Target, a helix-turn-helix domain-containing protein from Alicyclobacillus (possibly a single domain of it): MKQPKLRQLTHRAQNGDQDAIVQIIQRLMPLIKKYSHHNEDDEVELMLWVTQAVRRYKPNTTWGRDELRRWQERSR

Starting binder, a 116-residue nanobody (VHH): QVQLVESGGGLVQPGGRLRLSCAASGFRTIPPTMQWYRQSPGTERELVAAIEVLLGTTDYGDSVKGRFTISRDNAKTTVYLEMNSLKPEDTATYYCSAEYRDRIYWGRGTQVTVSS

Co-folded model of the target and the binder:
Amino acid sequence: MKQPKLRQLTHRAQNGDQDAIVQIIQRLMPLIKKYSHHNEDDEVELMLWVTQAVRRYKPNTTWGRDELRRWQERSR
Amino acid sequence: QVQLVESGGGLVQPGGRLRLSCAASGFRTIPPTMQWYRQSPGTERELVAAIEVLLGTTDYGDSVKGRFTISRDNAKTTVYLEMNSLKPEDTATYYCSAEYRDRIYWGRGTQVTVSS
């Protein structure tokens, strides 16, 4: 496989490369369709989730601890 | 309805290995993020591993990096934690969690005990 890795595409998307977001969605579309059971509203929801996840992705970071803190604050 | 069920915990010797499973059910779609946390008596719950299920990106707590691996089953809504080179300090209750539609869900936990 000679396509860019998802990690590299995510980095490009975070730096404003709109084509990178499109490539991520295209690469994930078979999985998105599988998990949405071909429901168009669920497909859109998963695509939006992917876009949000790309914004939040931080390699070699405290990503998971930040998620836990956020959820603990919401559970109050 | 919505349920996370951990399995695979148990008693193991130092240097051993275990594989934990978290089966997710009752979700309309796969939860986009799933995590493993652990807690020993008298301590705060700490992150062990996290995965963005669609992107496949992962993160690990510093104390388990290089020894533990989080993964997902493409055929099922199941997430795994492969635990290698286990140490007595890994002894804890391990909890699965998932974020879905702005809520976080927790499993009941599975006990892992590393002892001679």

The site was mostly helical. It included the target's hydrophobic Leu28, Leu31, Ile32, Tyr35, Leu46, Trp49 and Val50, the acidic Asp42 and Glu45, and a stretch from Tyr57 to Arg74.

All structures, and all verdicts on whether binding rose, fell or held steady, came from computation rather than experiment. Each candidate was made from, and compared with, the baseline, meaning the best design so far. Mutations always refer to the binder, and numbering runs sequentially along each chain without an antibody scheme.

## Candidate 1

Together, p.Ile30Pro, p.Glu52Asp and p.Asp102Arg were expected to leave affinity about unchanged. They altered one residue in each binding loop (CDR1, CDR2 and CDR3). Neither this candidate nor the starting nanobody could be placed reliably on the target, so there were no contacts to compare, and the start remained the baseline.

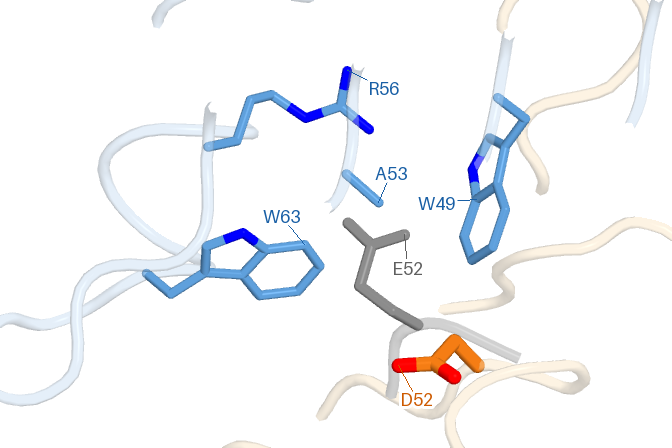
Close-up of p.Glu52Asp with target Trp49, Ala53, Arg56 and Trp63, showing the old side chain in gray, the new one in orange and target residues in blue. These views use one predicted model apiece and draw its polar contacts as dashes; the discussion ignores those that don't recur across predictions.

## Candidate 2

The mutations p.Arg28Thr, p.Asp59Tyr and p.Arg101Lys were expected to hurt. They removed a positive charge from CDR1 and a negative one from CDR2, and exchanged basic residues in CDR3. With the binding mode still uncertain, no contact could explain the decline.

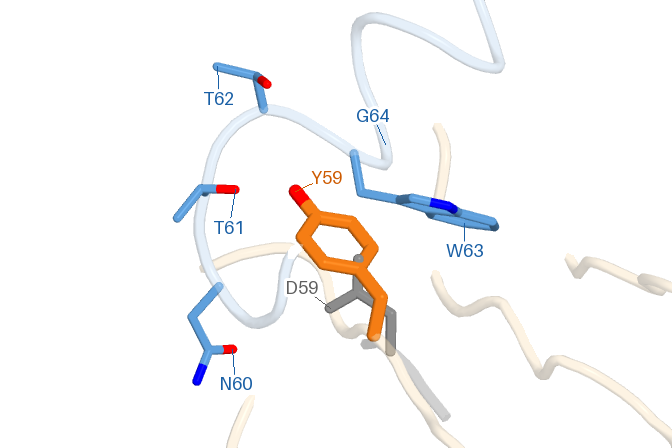
Close-up of p.Asp59Tyr with target Asn60, Thr61, Thr62, Trp63 and Gly64.

## Candidate 3

Combining p.Pro32Leu, p.Glu52Asp and p.Ile104Thr was expected to reduce affinity. CDR1 lost a rigid proline, CDR2 had an acid shortened and CDR3 lost a hydrophobic side chain. Again no dependable complex emerged, and the cause stayed unknown.

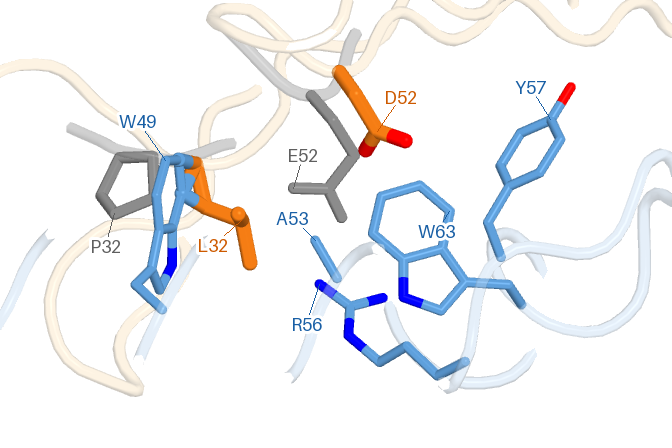
Close-up of p.Glu52Asp and p.Pro32Leu with target Trp49, Ala53, Arg56, Tyr57 and Trp63.

## Candidate 4

The pair p.Leu54Phe and p.Glu99Thr was expected to help, and became the baseline.

The nanobody now took up a well-defined position. Phe54 in CDR2 nestled among target Leu31, Ile32, Tyr35, Leu46, Trp49 and Val50, a hydrophobic pocket well suited to a broad nonpolar ring. Thr99 in CDR3 just grazed target Glu67, where the former glutamate might have been repelled. Either mutation, or both, could have produced the gain.

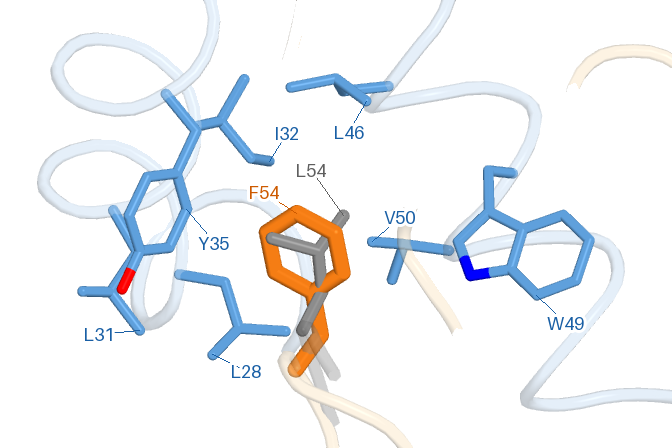
Close-up of p.Leu54Phe with target Leu28, Leu31, Ile32, Tyr35, Leu46, Trp49 and Val50.

## Candidate 5

With p.Thr29Ser and p.Asp102Gly, no real change in affinity was expected, and the baseline stood.

Thr29 in CDR1 had rested against target Tyr35, Ser36, Asp42 and Leu46, whereas the smaller serine reached only Ser36 and Asp42. In CDR3, Gly102 lost a backbone hydrogen bond to target Arg74 and only brushed Glu45. Binder Leu55 also left target Ala53 and Val54. Gains nearby may have compensated: binder Ile30 formed a main-chain hydrogen bond with target Tyr35, and binder Pro32 met target Leu46.

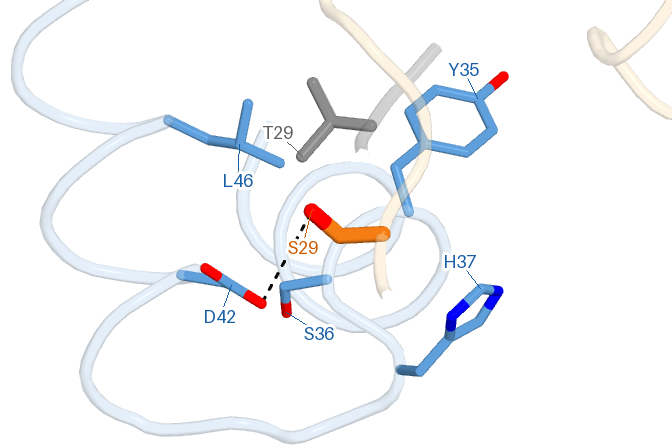
Close-up of p.Thr29Ser with target Tyr35, Ser36, His37, Asp42 and Leu46.

## Candidate 6

The set p.Thr58Arg, p.Thr99Asp and p.Asp102Gln was expected to neither help nor hurt, and was not kept.

Thr58 in CDR2 had only skimmed target Thr61 and Trp63, and arginine found no lasting partner. Asp99 brought a like charge near target Glu67, while Gln102 gave up the backbone bond to target Arg74. The neutral result suggested that these contacts mattered little to this baseline.

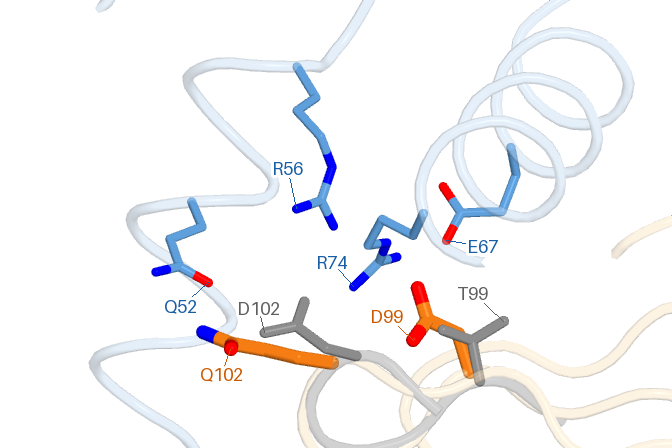
Close-up of p.Thr99Asp and p.Asp102Gln with target Gln52, Arg56, Glu67 and Arg74.

## Candidate 7

Introducing p.Ile30Tyr, p.Val53Trp and p.Tyr100His was expected to hurt.

Ile30 in CDR1 and Val53 in CDR2 had both leaned on target Tyr35, while Tyr100 in CDR3 had no stable partner. The candidate had no trustworthy binding mode. Two large aromatics may have crowded the space around that tyrosine, though neither was tested alone.

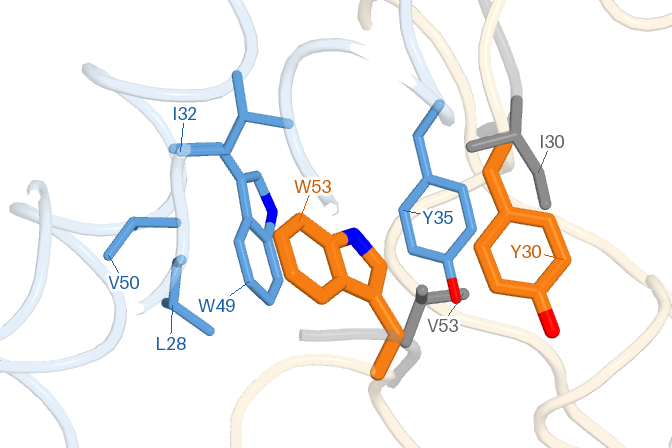
Close-up of p.Val53Trp and p.Ile30Tyr with target Leu28, Ile32, Tyr35, Trp49 and Val50.

## Candidate 8

A candidate carrying p.Pro32Leu, p.Glu52Asn, p.Phe54Ile and p.Thr99Glu was expected to reduce affinity.

Pro32 had lain against target Trp49, Glu52 against target Trp63, and Phe54 in the hydrophobic pocket. The mutations disturbed all of these and restored an acid at position 99, which had been near target Glu67. The complex became uncertain, and no single mutation could be blamed.

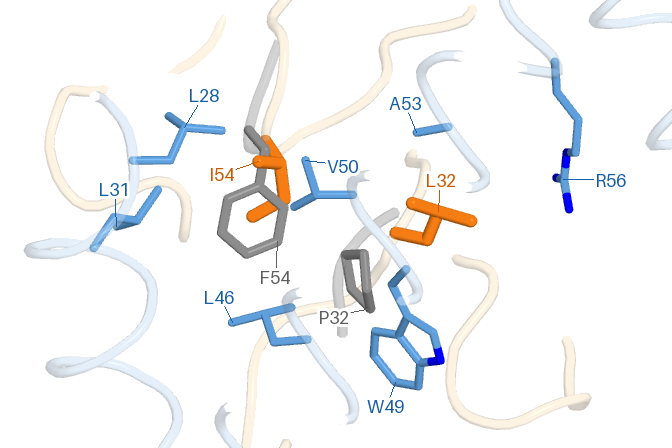
Close-up of p.Phe54Ile and p.Pro32Leu with target Leu28, Leu31, Leu46, Trp49, Val50, Ala53 and Arg56.

## Candidate 9

Affinity was expected to hold steady with p.Glu52Ile, p.Phe54Val and p.Thr57Phe, all in CDR2, so the baseline stayed.

Val54 filled less of the pocket, touching target Leu28, Tyr35 and Val50. However, Ile52 added target Trp49 to the existing Trp63 contact, and Phe57 extended from target Tyr57 to Leu6, Arg7 and Thr10. Binder Leu55 traded target Ala53 for Leu28, and binder Thr29 lost target Leu46. Extra hydrophobic contact around the pocket plausibly offset the smaller residue inside it.

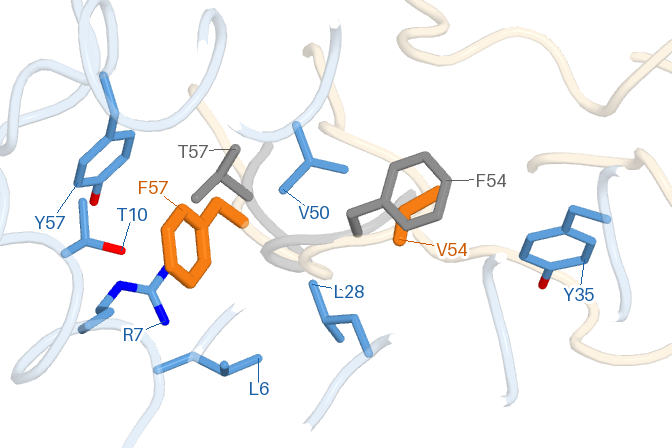
Close-up of p.Phe54Val and p.Thr57Phe with target Leu6, Arg7, Thr10, Leu28, Tyr35, Val50 and Tyr57.

## Candidate 10

The combination of p.Arg28Lys, p.Thr29Gly and p.Thr57Arg was expected to hurt.

Arg28 in CDR1 had formed a salt bridge with target Asp42, Thr29 had sat beside it, and Thr57 had touched target Tyr57. The candidate could not be positioned with confidence. Lysine kept the charge but lacked arginine's broad hydrogen-bonding group, and glycine may have loosened the loop. Arg57 might also have been repelled by target Arg7.

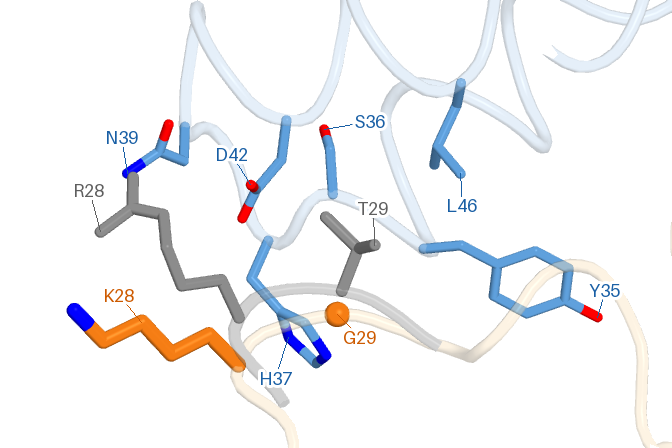
Close-up of p.Arg28Lys and p.Thr29Gly with target Tyr35, Ser36, His37, Asn39, Asp42 and Leu46.

## Candidate 11

Taken together, p.Pro32Glu, p.Thr33Leu and p.Glu52Tyr were expected to reduce affinity.

The original residues had covered the target's Trp49 and Trp63: Pro32 met the first, Glu52 the second and Thr33 both. No reliable placement survived. A charge in place of proline and a bulky ring at position 52 may have fitted these flat surfaces poorly.

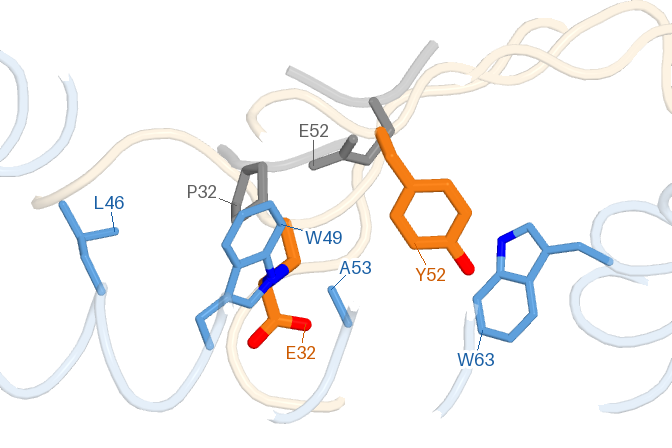
Close-up of p.Glu52Tyr and p.Pro32Glu with target Leu46, Trp49, Ala53 and Trp63.

## Candidate 12

The conservative mutations p.Thr57Val and p.Tyr100Phe were expected to make little difference, and were not carried forward. Each removed a hydroxyl while roughly preserving shape. Val57 rested on target Tyr57 as threonine had, and position 100 still had no lasting contact, so neither hydroxyl appeared important.

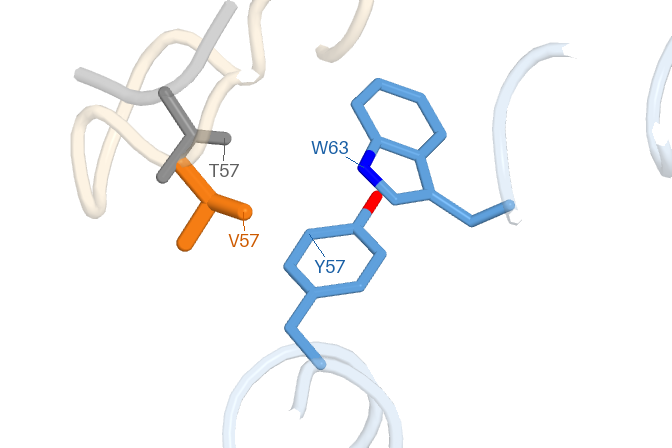
Close-up of p.Thr57Val with target Tyr57 and Trp63.

## Candidate 13

Jointly, p.Thr33Met, p.Thr57Glu, p.Thr58Leu and p.Asp59Glu were expected to enhance affinity greatly, and this candidate became the baseline.

Asp59 in CDR2 had touched target Thr62 and Trp63 and hydrogen-bonded to the backbone of Trp63 and Gly64. Glu59, one carbon longer, kept those bonds, lay along target Thr61, Thr62 and Arg65, and formed a salt bridge with Arg65. Glu57 stayed on target Tyr57 and paired with target Arg7. Met33 retained both target tryptophans and reached Glu67, while Leu58 only grazed target Thr61.

Elsewhere, binder Arg28 packed against target Asp42, and framework residues Tyr37 and Arg45 met target Gly64 and Leu68, respectively. Binder Ala50 lost target Trp63. The new charge pairs were a plausible source of the gain, but no mutation was isolated.

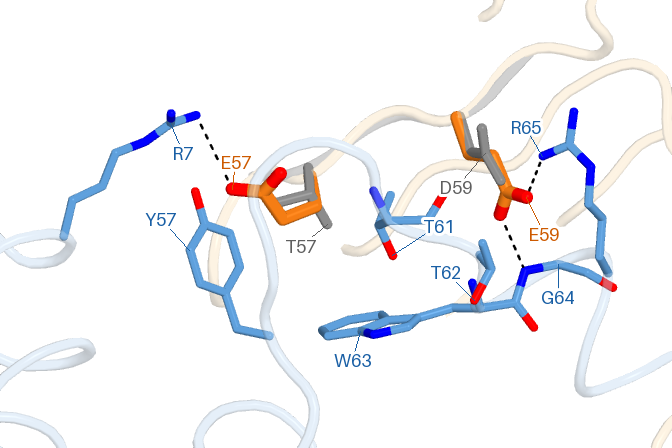
Close-up of p.Asp59Glu and p.Thr57Glu with target Arg7, Tyr57, Thr61, Thr62, Trp63, Gly64 and Arg65.

## Candidate 14

The pair p.Thr29Trp and p.Arg101Tyr was expected to hurt badly.

Thr29 had fitted among target Tyr35, Ser36, Asp42 and Leu46, and Arg101 in CDR3 had lain against target Glu45. The modelled complex lost its definition. Tryptophan was probably too large for a spot that had accepted threonine and serine, and tyrosine removed a positive charge beside an acidic patch.

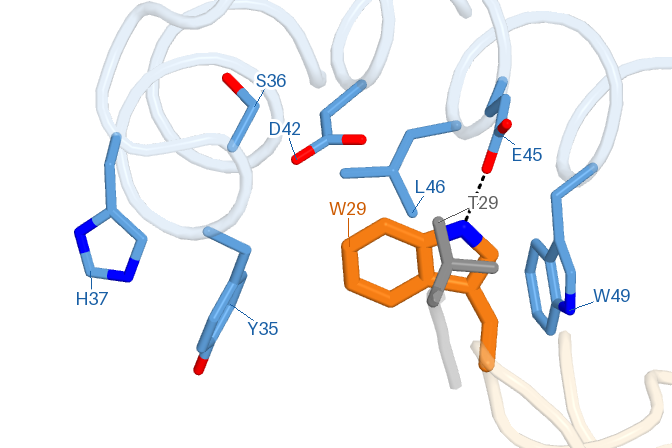
Close-up of p.Thr29Trp with target Tyr35, Ser36, His37, Asp42, Glu45, Leu46 and Trp49.

## Candidate 15

With p.Arg28Lys, p.Gln35Tyr, p.Glu52Ile and p.Glu59Thr, the candidate was expected to lose much of its affinity.

Arg28 had bonded to target His37 through the backbone and to Asp42 through its charge. Gln35 in CDR1 had skimmed target Glu67, and Glu52 had hydrogen-bonded to target Trp49. The candidate lacked a dependable pose. Since Ile52 had been tolerated in candidate 9, a likelier culprit was Thr59, which was short and uncharged and could not reproduce the salt bridge to target Arg65.

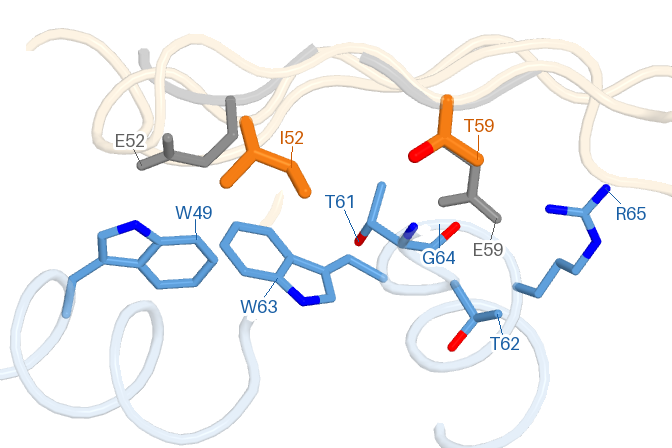
Close-up of p.Glu59Thr and p.Glu52Ile, overlaid on the baseline pose, with target Trp49, Thr61, Thr62, Trp63, Gly64 and Arg65.

## Candidate 16

In CDR2, p.Leu55Asp and p.Leu58Lys were expected to reduce affinity sharply.

Leu55 had covered target Ala53 and Val54, while Leu58 had hardly reached target Thr61. The binding mode became unclear. Position 58 had accepted arginine in candidate 6, so suspicion fell on Asp55, whose charge would be costly to bury against nonpolar side chains.

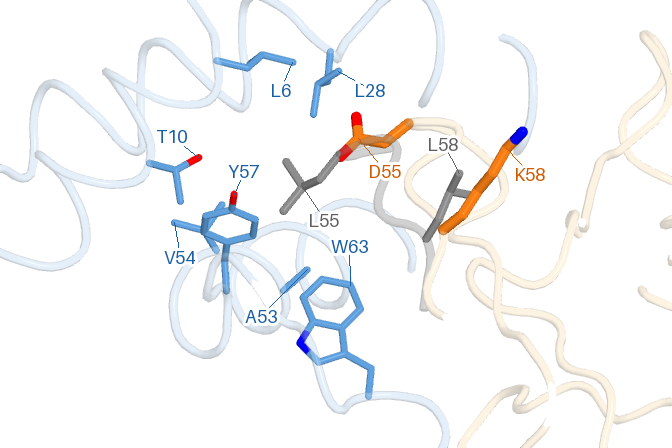
Close-up of p.Leu55Asp and p.Leu58Lys, overlaid on the baseline pose, with target Leu6, Thr10, Leu28, Ala53, Val54, Tyr57 and Trp63.

## Candidate 17

The mutations p.Ile30Ala, p.Glu57Leu and p.Ile104Leu were expected to enhance affinity, and all were carried forward.

Ala30 touched target Tyr35 as isoleucine had, and added a main-chain hydrogen bond to it. Leu57 gave up the salt bridge with target Arg7 but spanned target Tyr57 and Trp63, suggesting that this charge pair was dispensable. Leu104 in CDR3 kept target Trp71 and added Glu67. Binder Val53 also gained target Tyr35, and binder Phe54 reached target Leu28. A closer overall fit seemed the likely reason, though the contributions could not be separated.

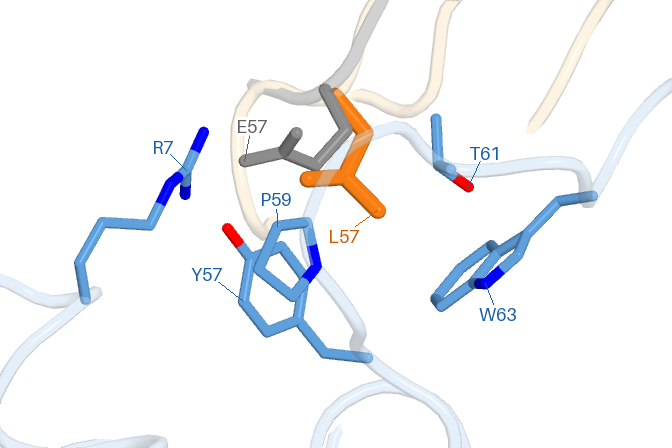
Close-up of p.Glu57Leu with target Arg7, Tyr57, Pro59, Thr61 and Trp63.

## Candidate 18

Combining p.Pro32Gln, p.Phe54Tyr and p.Leu55Arg was expected to hurt severely.

Pro32 had rested on target Trp49, Phe54 had filled the pocket, and Leu55 had covered target Ala53 and Val54. No convincing complex remained. Each mutation brought a polar or charged group to a nonpolar contact, where it would probably have shed water without finding a partner.

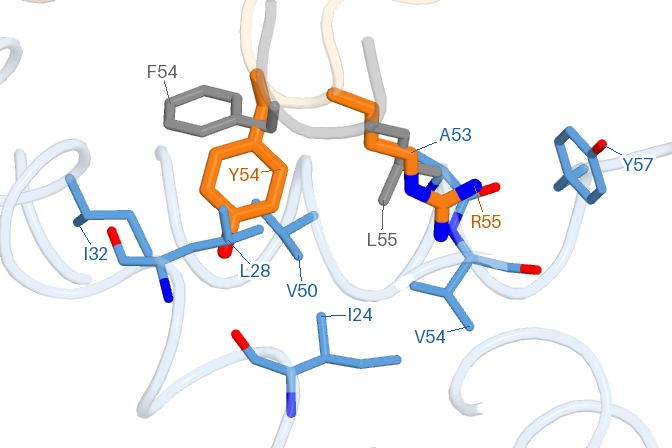
Close-up of p.Phe54Tyr and p.Leu55Arg, overlaid on the baseline pose, with target Ile24, Leu28, Ile32, Val50, Ala53, Val54 and Tyr57.

## Candidate 19

Together, p.Glu52Asn and p.Glu59Asp were expected to reduce affinity substantially.

Glu52 had hydrogen-bonded to target Trp49 and lain against it and Trp63. Glu59 had bonded to the backbone of target Trp63, Gly64 and Arg65, and paired with the Arg65 side chain. Both replacements were shorter, and the placement became unreliable, perhaps through lost reach. Asp59 had supported a defined complex in earlier baselines, however, so it could not be blamed alone.

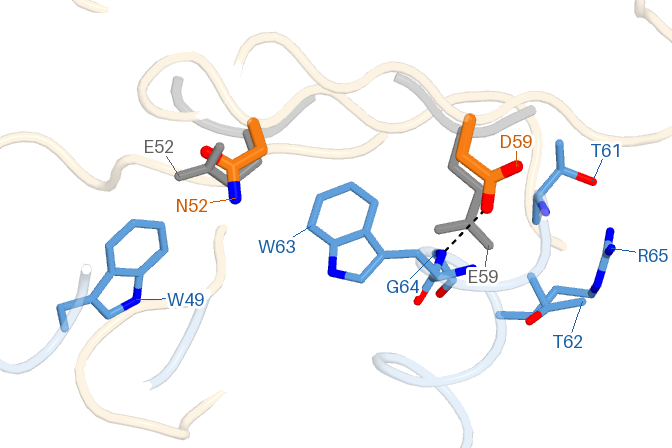
Close-up of p.Glu59Asp and p.Glu52Asn with target Trp49, Thr61, Thr62, Trp63, Gly64 and Arg65.

## The resulting design

Candidate 17 was the best overall. It had a confidently modelled interface and was expected to bind far better than the start, from which it differed by p.Ile30Ala, p.Thr33Met, p.Leu54Phe, p.Thr57Leu, p.Thr58Leu, p.Asp59Glu, p.Glu99Thr and p.Ile104Leu.

Final sequence: QVQLVESGGGLVQPGGRLRLSCAASGFRTAPPMMQWYRQSPGTERELVAAIEVFLGLLEYGDSVKGRFTISRDNAKTTVYLEMNSLKPEDTATYYCSATYRDRLYWGRGTQVTVSS

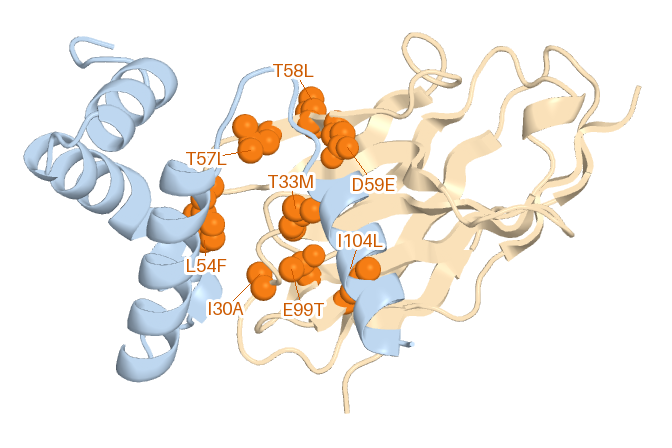
The whole final complex, with the target in pale blue, the binder in pale orange and side chains that differ from the start as orange spheres.

## What the target wanted

The predictions favored a hydrophobic center built on CDR2. Binder Phe54 filled the pocket between target Leu28 and Val50, flanked by nonpolar Val53, Leu55 and Leu57. Binder Pro32, Met33 and Glu52 covered the target's Trp49 and Trp63 surface, and small residues at binder positions 29 and 30 fitted beside target Tyr35.

Around this center, the predictions favored complementary charges. Binder Arg28 and Arg101 faced the target's Asp42 and Glu45 patch. Binder Glu59 gripped the backbone of target residues 63 to 65 and, with framework Asp62, paired with target Arg65. Binder Thr99 hydrogen-bonded to target Glu67, while binder Leu104 and framework Tyr37, Arg45 and Trp106 covered the surface formed by target Leu68 and Trp71. Binder positions 58 and 102 appeared tolerant.

The predictions disfavored candidates with large aromatics at binder positions 29, 30 or 53, polar or charged groups at 54 or 55, any tested replacement of Arg28, Pro32 or Arg101, or a shortened Glu59. Because mutations always came in groups, these preferences remained inferences about individual positions.